A helical minibinder against an ArsC family reductase

The target is an ArsC family reductase from Pseudomonadota, possibly a single domain of the full protein.

Target sequence: MHILYGIKNCDAVKKARQWLNQNGIAYRFHDYRTDGLTLEQLSRLEAGLGWNAMLNRNSASWRQLDCEQQTGLTQEKALRLMLNTPTLIKRPLLDTGSKLILGFKADTYKAEL

The binder is a minibinder of 88 residues, with this starting sequence: SSEELRRRMEEIYRDYRKDVLRMAREGGPPEEILARRREFYRRLDEFWKVVKKRKDKRVVDYIFARMLALVREGRKIAEAARARLAAQ

Modelled complex:
């Protein structure tokens, strides 16, 4: 079972869902805002992607952090930020069970799925 | 205290580790390992909800770092136990 993580109203997430539906790929949608994020989920995602790749430095949540929070990041600091504020995590994020795919591009999905 | 919080967290892990190692030794369905891991994570999440509210940020930072290390170790022992059971 594929799990698509994201935010319901994000354009890239909508495009990813559209692509998966059109291609007959079953998935469950996990909304960061309404469903939150557990330590288990965060740990799994970080193990496959690395904390630095997961951080969305273009997000509104990132821009709302103070300067100290944005600089001097370590794995521990980044993971704590993402656990407390999952909207800091890049979206969409597709977990196929065997792969973790960051972002949506139709060519990437076609090649990997 | 930080000592008390550390002890509580390590008890959660010790309970989990004992179960996983016992199951790997005695045999059984590999999916039970995953059930024990889910319970371990659930207990850690509940523990973290309490810890993150404490005012002493040095204690919070320390406990979080230790908790992450245990999550990583817990994943490794579960993977090893499941592999051992699958090879039987």
């Amino acid at each position: 079972m594929h799990i698509l993580y994201g935010i319901k109203n994000c354009d890239a997430v909508k495009k990813a869902r559209q692509w998966l539906n059109q291609n007959g790929i079953a998935y469950r949608f996990h909304d960061y805002r309404t469903d939150g994020l557990t330590l288990e989920q965060l740990s799994r995602l970080e193990a496959g992607l690395g904390w630095n790749a997961m951080l969305n430095r273009n997000s509104a949540s990132w821009r709302q952090l103070d300067c100290e929070q944005q600089t001097g990041l370590t794995q521990e600091k980044a993971l704590r930020l993402m656990l407390n504020t999952p909207t800091l995590i890049k979206r969409p994020l597709l977990d196929t069970g065997s792969k973790l795919i960051l972002g949506f591009k139709a060519d990437t999905y076609k090649a990997e799925l | 205290s930080s000592e008390e919080l550390r002890r509580r967290m390590e008890e959660i892990y010790r309970d989990y580790r004992k179960d996983v190692l016992r199951m790997a030794r005695e045999g059984g369905p590999p999916e039970e390992i995953l059930a024990r891991r889910r319970e371990f994570y659930r207990r850690l999440d509940e523990f973290w909800k309490v810890v993150k509210k404490r005012k002493d940020k040095r204690v919070v930072d320390y406990i979080f770092a230790r908790m992450l290390a245990l999550v990583r170790e817990g994943r490794k022992i579960a993977e090893a136990a499941r592999a051992r059971l699958a090879a039987q």

The site is mostly helical, with the target's nonpolar L39, L79 and L83 lying among the polar E40, S43, Q75, E76 and R80. The binder meets it with its second and third helices. Nothing here has been assayed; all structures and effects on binding are computed. Each variant is built on, and compared with, the best design so far, called the reference.

Owing to V60→Y and R75→Y, the complex is predicted to weaken. On the binder's third helix, V60 grazes target R80, while R75 hydrogen-bonds to the side chain and backbone of target S43. Tyrosine may be unable to reproduce those bonds, but the variant cannot be placed reliably on the target. The starting design remains the reference.

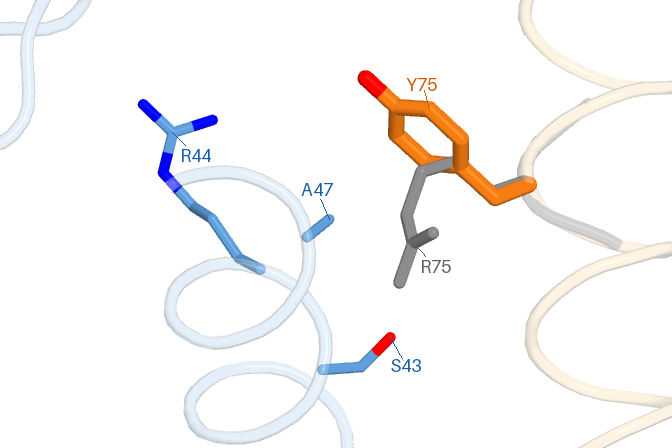
R75→Y, overlaid on the reference pose, with the old side chain gray, the new one orange, and target S43, R44 and A47 blue. Throughout, dashed lines are the polar contacts of just the one model drawn; a bond that most other predictions lack is treated as absent in the text.

Incorporating R72→N and R75→G is expected to reduce affinity. These third-helix arginines hydrogen-bond to target Q75 and S43, respectively. Asparagine has less reach, and glycine lacks a side chain and tends to loosen helices. Either could matter; the new contacts are uncertain, and the pair is dropped.

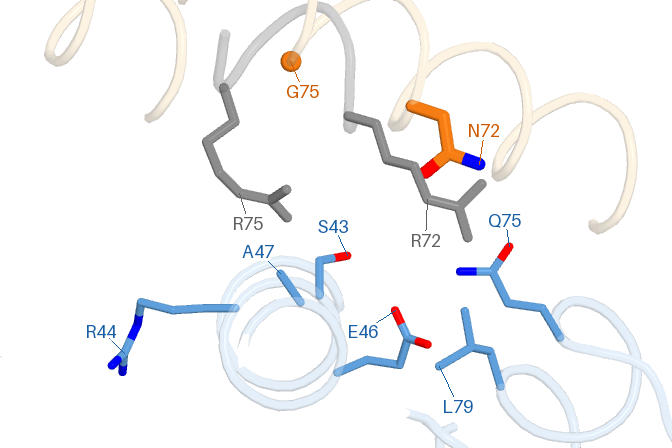
R72→N and R75→G beside target S43, E46 and Q75.

For D45→H with L68→S, the predicted binding outlook is strongly negative. Binder D45, on the second helix, hydrogen-bonds to the backbone of target L39, and L68, on the third, rests against target E76 and L79. No dependable arrangement emerges, perhaps because both helices lose a foothold at once. The reference stands.

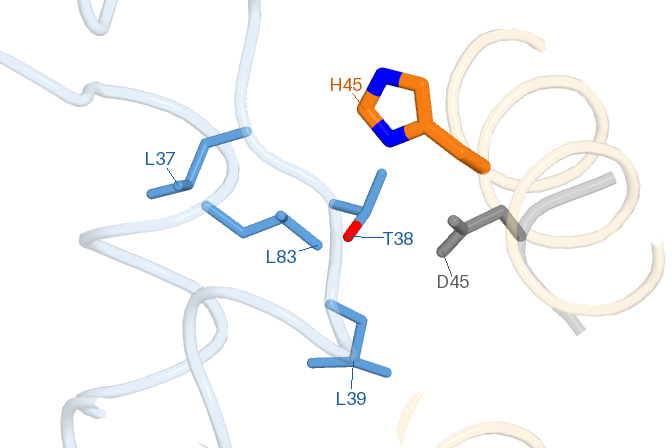
D45→H near target T38 and L39.

Were the binder to take on D45→Y and R75→V, the modelled result would be a loss of binding. Polar side chains bonded to target L39 and S43 give way to a bulky ring and a short hydrocarbon. Lost hydrogen bonds are a plausible cause, though the new geometry is unresolved. Neither replacement is kept.

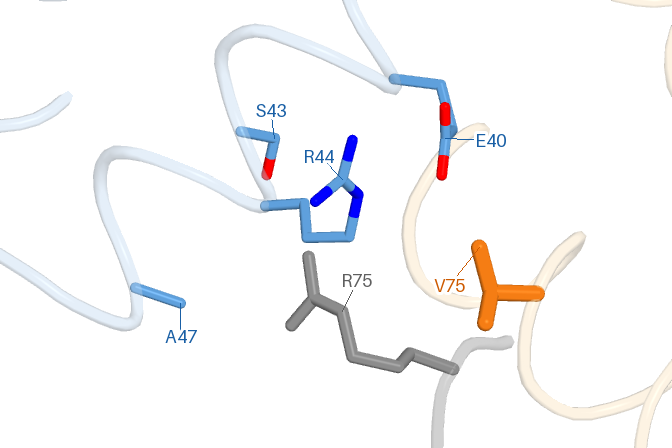
R75→V near target E40, S43, R44 and A47.

Owing to L44→H and D61→S, the modelled complex weakens greatly. Binder L44, on the second helix, lies against target L39, and D61, on the third, forms a salt bridge with target R80. A nonpolar contact and a charge pair change together, and without a trustworthy structure this variant cannot separate their effects. It is set aside.

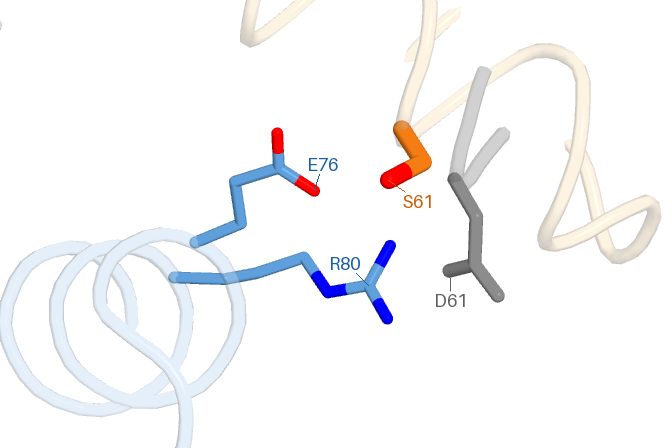
D61→S, overlaid on the reference pose, with target E76 and R80.

Incorporating R72→E and R75→S is predicted to reduce affinity, so the reference is unchanged. Both new side chains can hydrogen-bond, but they may be too short to reach target Q75 and S43 as the arginines do; their placement is uncertain. Every variant lacking binder R75 so far fares worse, though none changes it alone.

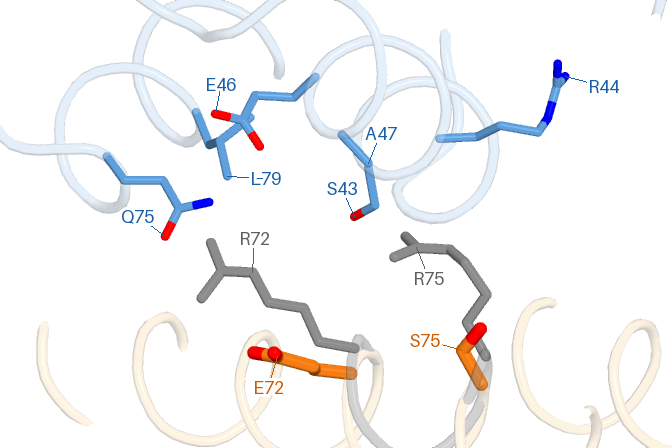
R72→E and R75→S beside target S43, E46 and Q75.

For L44→V with K52→R, both on the second helix, the computed binding outlook is about neutral. Valine only brushes target L39, where leucine sits snugly, and arginine, like lysine, just reaches target N84. Elsewhere, binder D45 settles against target T38, and binder R72 gains a salt bridge with target E46. A smaller nonpolar residue seems tolerable at position 44, but the variant is not adopted.

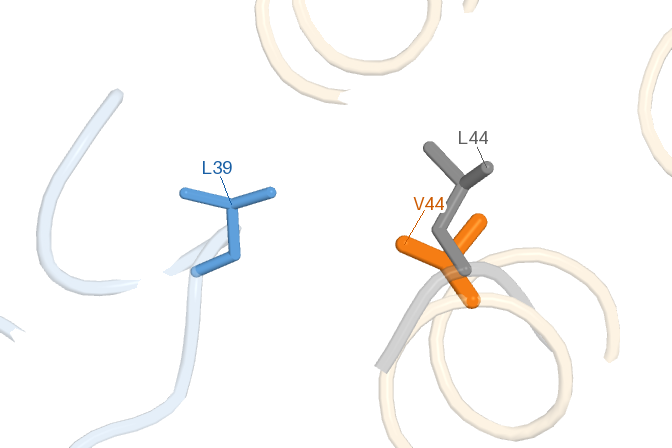
L44→V next to target L39.

Were the binder to take on K52→T and V60→N, a loss of binding would be expected. The original residues merely skim target N84 and R80, and the variant has no clear placement, so contacts do not explain the result. Threonine and asparagine are modest helix formers, which may contribute. Both are discarded.

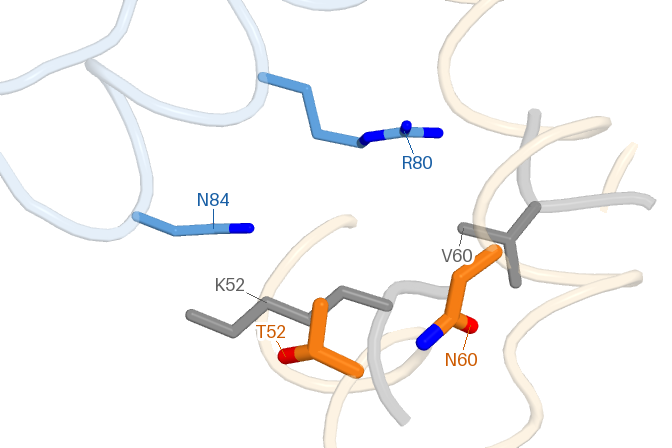
K52→T and V60→N with target R80 and N84.

Owing to Y41→I and F64→N, the complex is predicted to weaken sharply. Binder Y41, on the second helix, leans on target E40, while F64, on the third, lies across target E76, L79 and R80. Small, polar asparagine probably cannot cover that surface, but both rings go together and the new contacts are unknown. The starting design is still the reference.

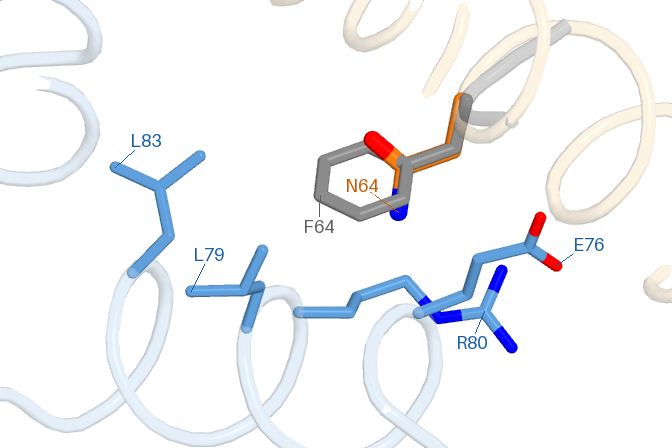
F64→N, overlaid on the reference pose, among target E76, L79, R80 and L83.

Incorporating D61→S alone is expected to boost affinity. The salt bridge with target R80 gives way to a hydrogen bond with target E76, and neutral serine may also ease repulsion from that glutamate. Binder D45 and R72 gain contacts with target T38 and E46, although they do so in the neutral variant too. This design becomes the reference, and it points to L44→H as the likely source of the earlier large loss.

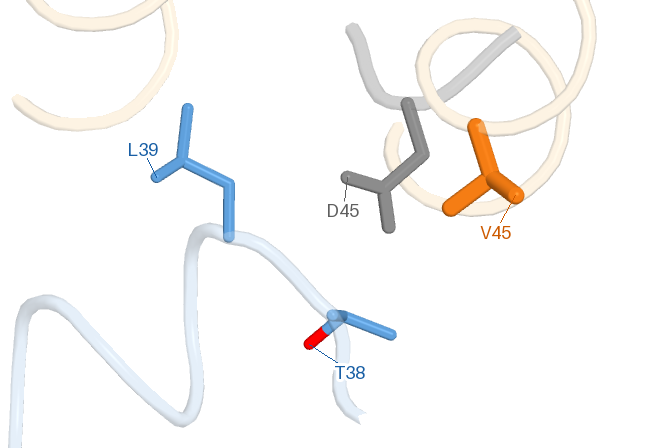
D45→V near target T38 and L39.

One variant precedes that adoption and is judged against the starting design: for R38→G with D45→V, the predicted binding outlook is negative. On the second helix, R38 has no lasting target contact, while D45 bonds to the backbone of target L39. Valine's side chain cannot accept that bond, and glycine may loosen the helix, but no reliable structure decides between them. Only D61→S goes forward.

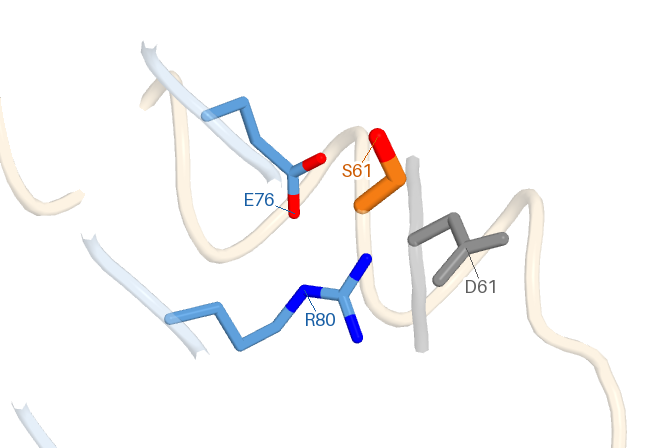
D61→S with target E76 and R80.

Were the binder to take on R58→E and V59→A, the modelled result would be an improvement in binding. Neither third-helix position holds a contact with the target before or after, so the interface offers no explanation. Altered surface charge or alanine's liking for helices may help. Both replacements enter the reference.

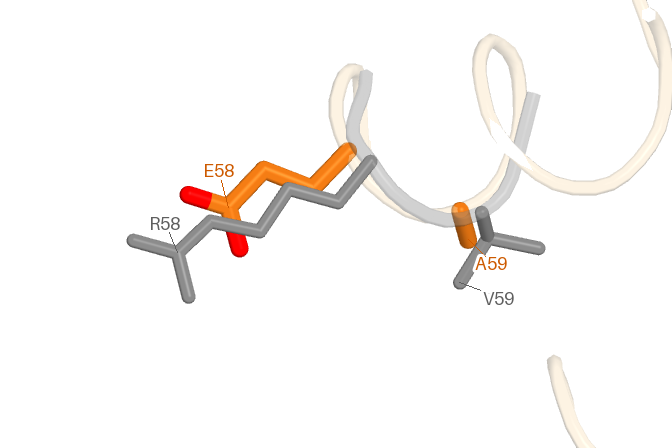
R58→E and V59→A, with no target residue close enough to draw.

Owing to K52→N and L68→S, the computed complex weakens greatly. In the current reference, binder K52 has no persistent partner, whereas L68 presses on target L79. The variant cannot be positioned with confidence and is dropped. Both variants containing L68→S fare very poorly, suggesting a need for nonpolar bulk there, although the replacement is never isolated.

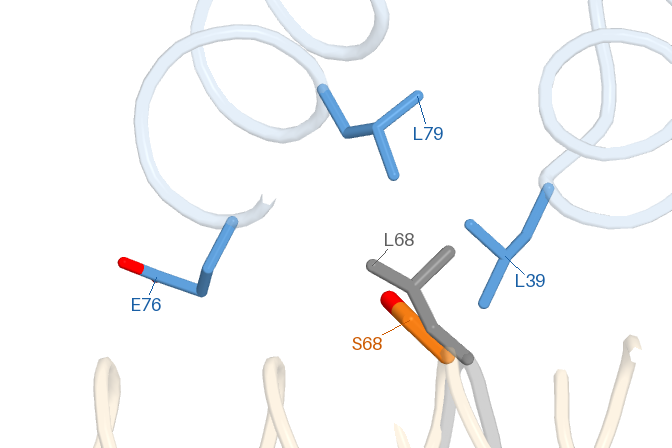
L68→S near target L39, E76 and L79.

Incorporating R38→E and R72→Q is predicted to boost affinity. Binder position 38 still lacks a steady partner. Glutamine gives up arginine's salt bridge with target E46 and hydrogen bond with Q75, only grazing target S43 and Q75. Meanwhile, binder M67 and V71 gain packing against target L39 and E40, respectively, which may outweigh the lost polar bonds. The pair joins the reference, with neither credited alone.

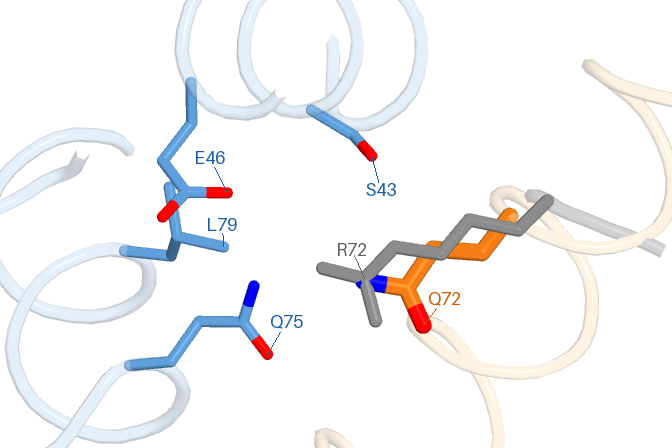
R72→Q among target S43, E46, Q75 and L79.

For Y41→R, the predicted binding outlook is strongly negative. Tyrosine rests on target E40; arginine lies against target T38, E40 and Q41 and forms a salt bridge with E40. Binder R37 also pairs with E40, and binder L68 reaches target L39, but binder W48 loses its packing on target R80. The new charge pairs may shift the binder unfavorably, or fail to repay the cost of shedding water. Tyrosine is retained.

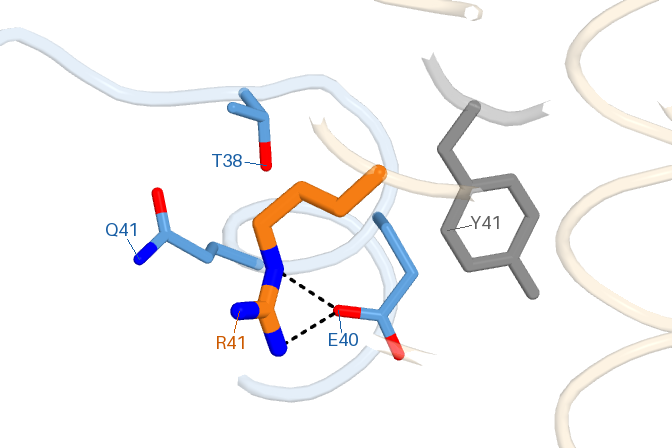
Y41→R beside target T38, E40 and Q41.

Were the binder to take on R37→I and R42→K, an improvement in binding would be expected. On the second helix, position 37 loses a glancing contact with target E40, and position 42 has no stable contact either way. Binder Q72 gains a hydrogen bond with target Q75, so the benefit may be indirect. Both replacements are kept.

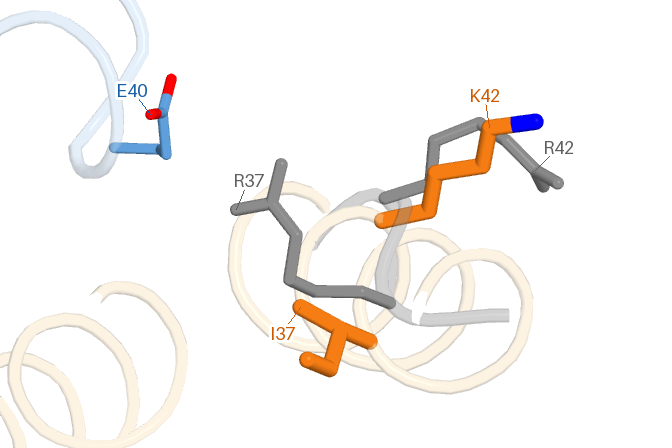
R37→I and R42→K with target E40.

This variant is the best overall, carrying R37→I, R38→E, R42→K, R58→E, V59→A, D61→S and R72→Q. It is predicted to bind far better than the starting design, with a confidently modelled interface.

Final sequence: SSEELRRRMEEIYRDYRKDVLRMAREGGPPEEILARIEEFYKRLDEFWKVVKKRKDKEAVSYIFARMLALVQEGRKIAEAARARLAAQ

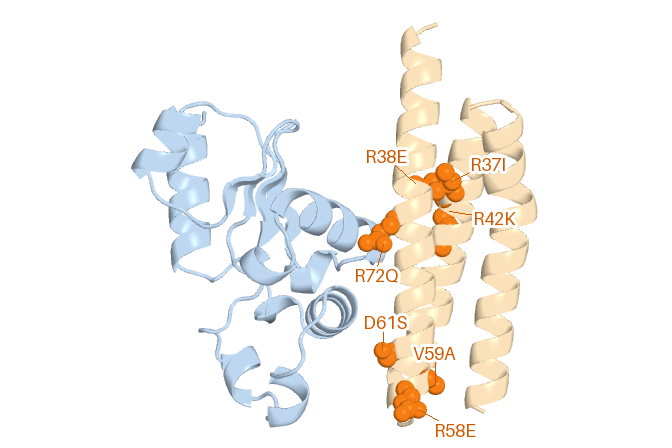
The final complex, with the target pale blue, the binder pale orange, and side chains that differ from the start as orange spheres.

The predictions favor a nonpolar core over target L39, L79 and L83, supplied by the binder's aromatic W48 and F64 and its aliphatic M67, L68 and V71. The case for W48, M67 and V71 rests on contacts alone. Around this core, they favor binder Y41 against target E40, D45 against target T38, and the long R75 reaching target S43, although D45 and R75 are only ever replaced in pairs with another residue. Neutral polar side chains suit binder positions 61 and 72, which hydrogen-bond to target E76 and Q75. Several predicted gains also accompany the removal of arginines that have little target contact.

The replacements to avoid, by these predictions, are small polar residues at binder positions 64 and 68, probably histidine at 44, and arginine at 41, where added salt bridges come with a large predicted loss of binding.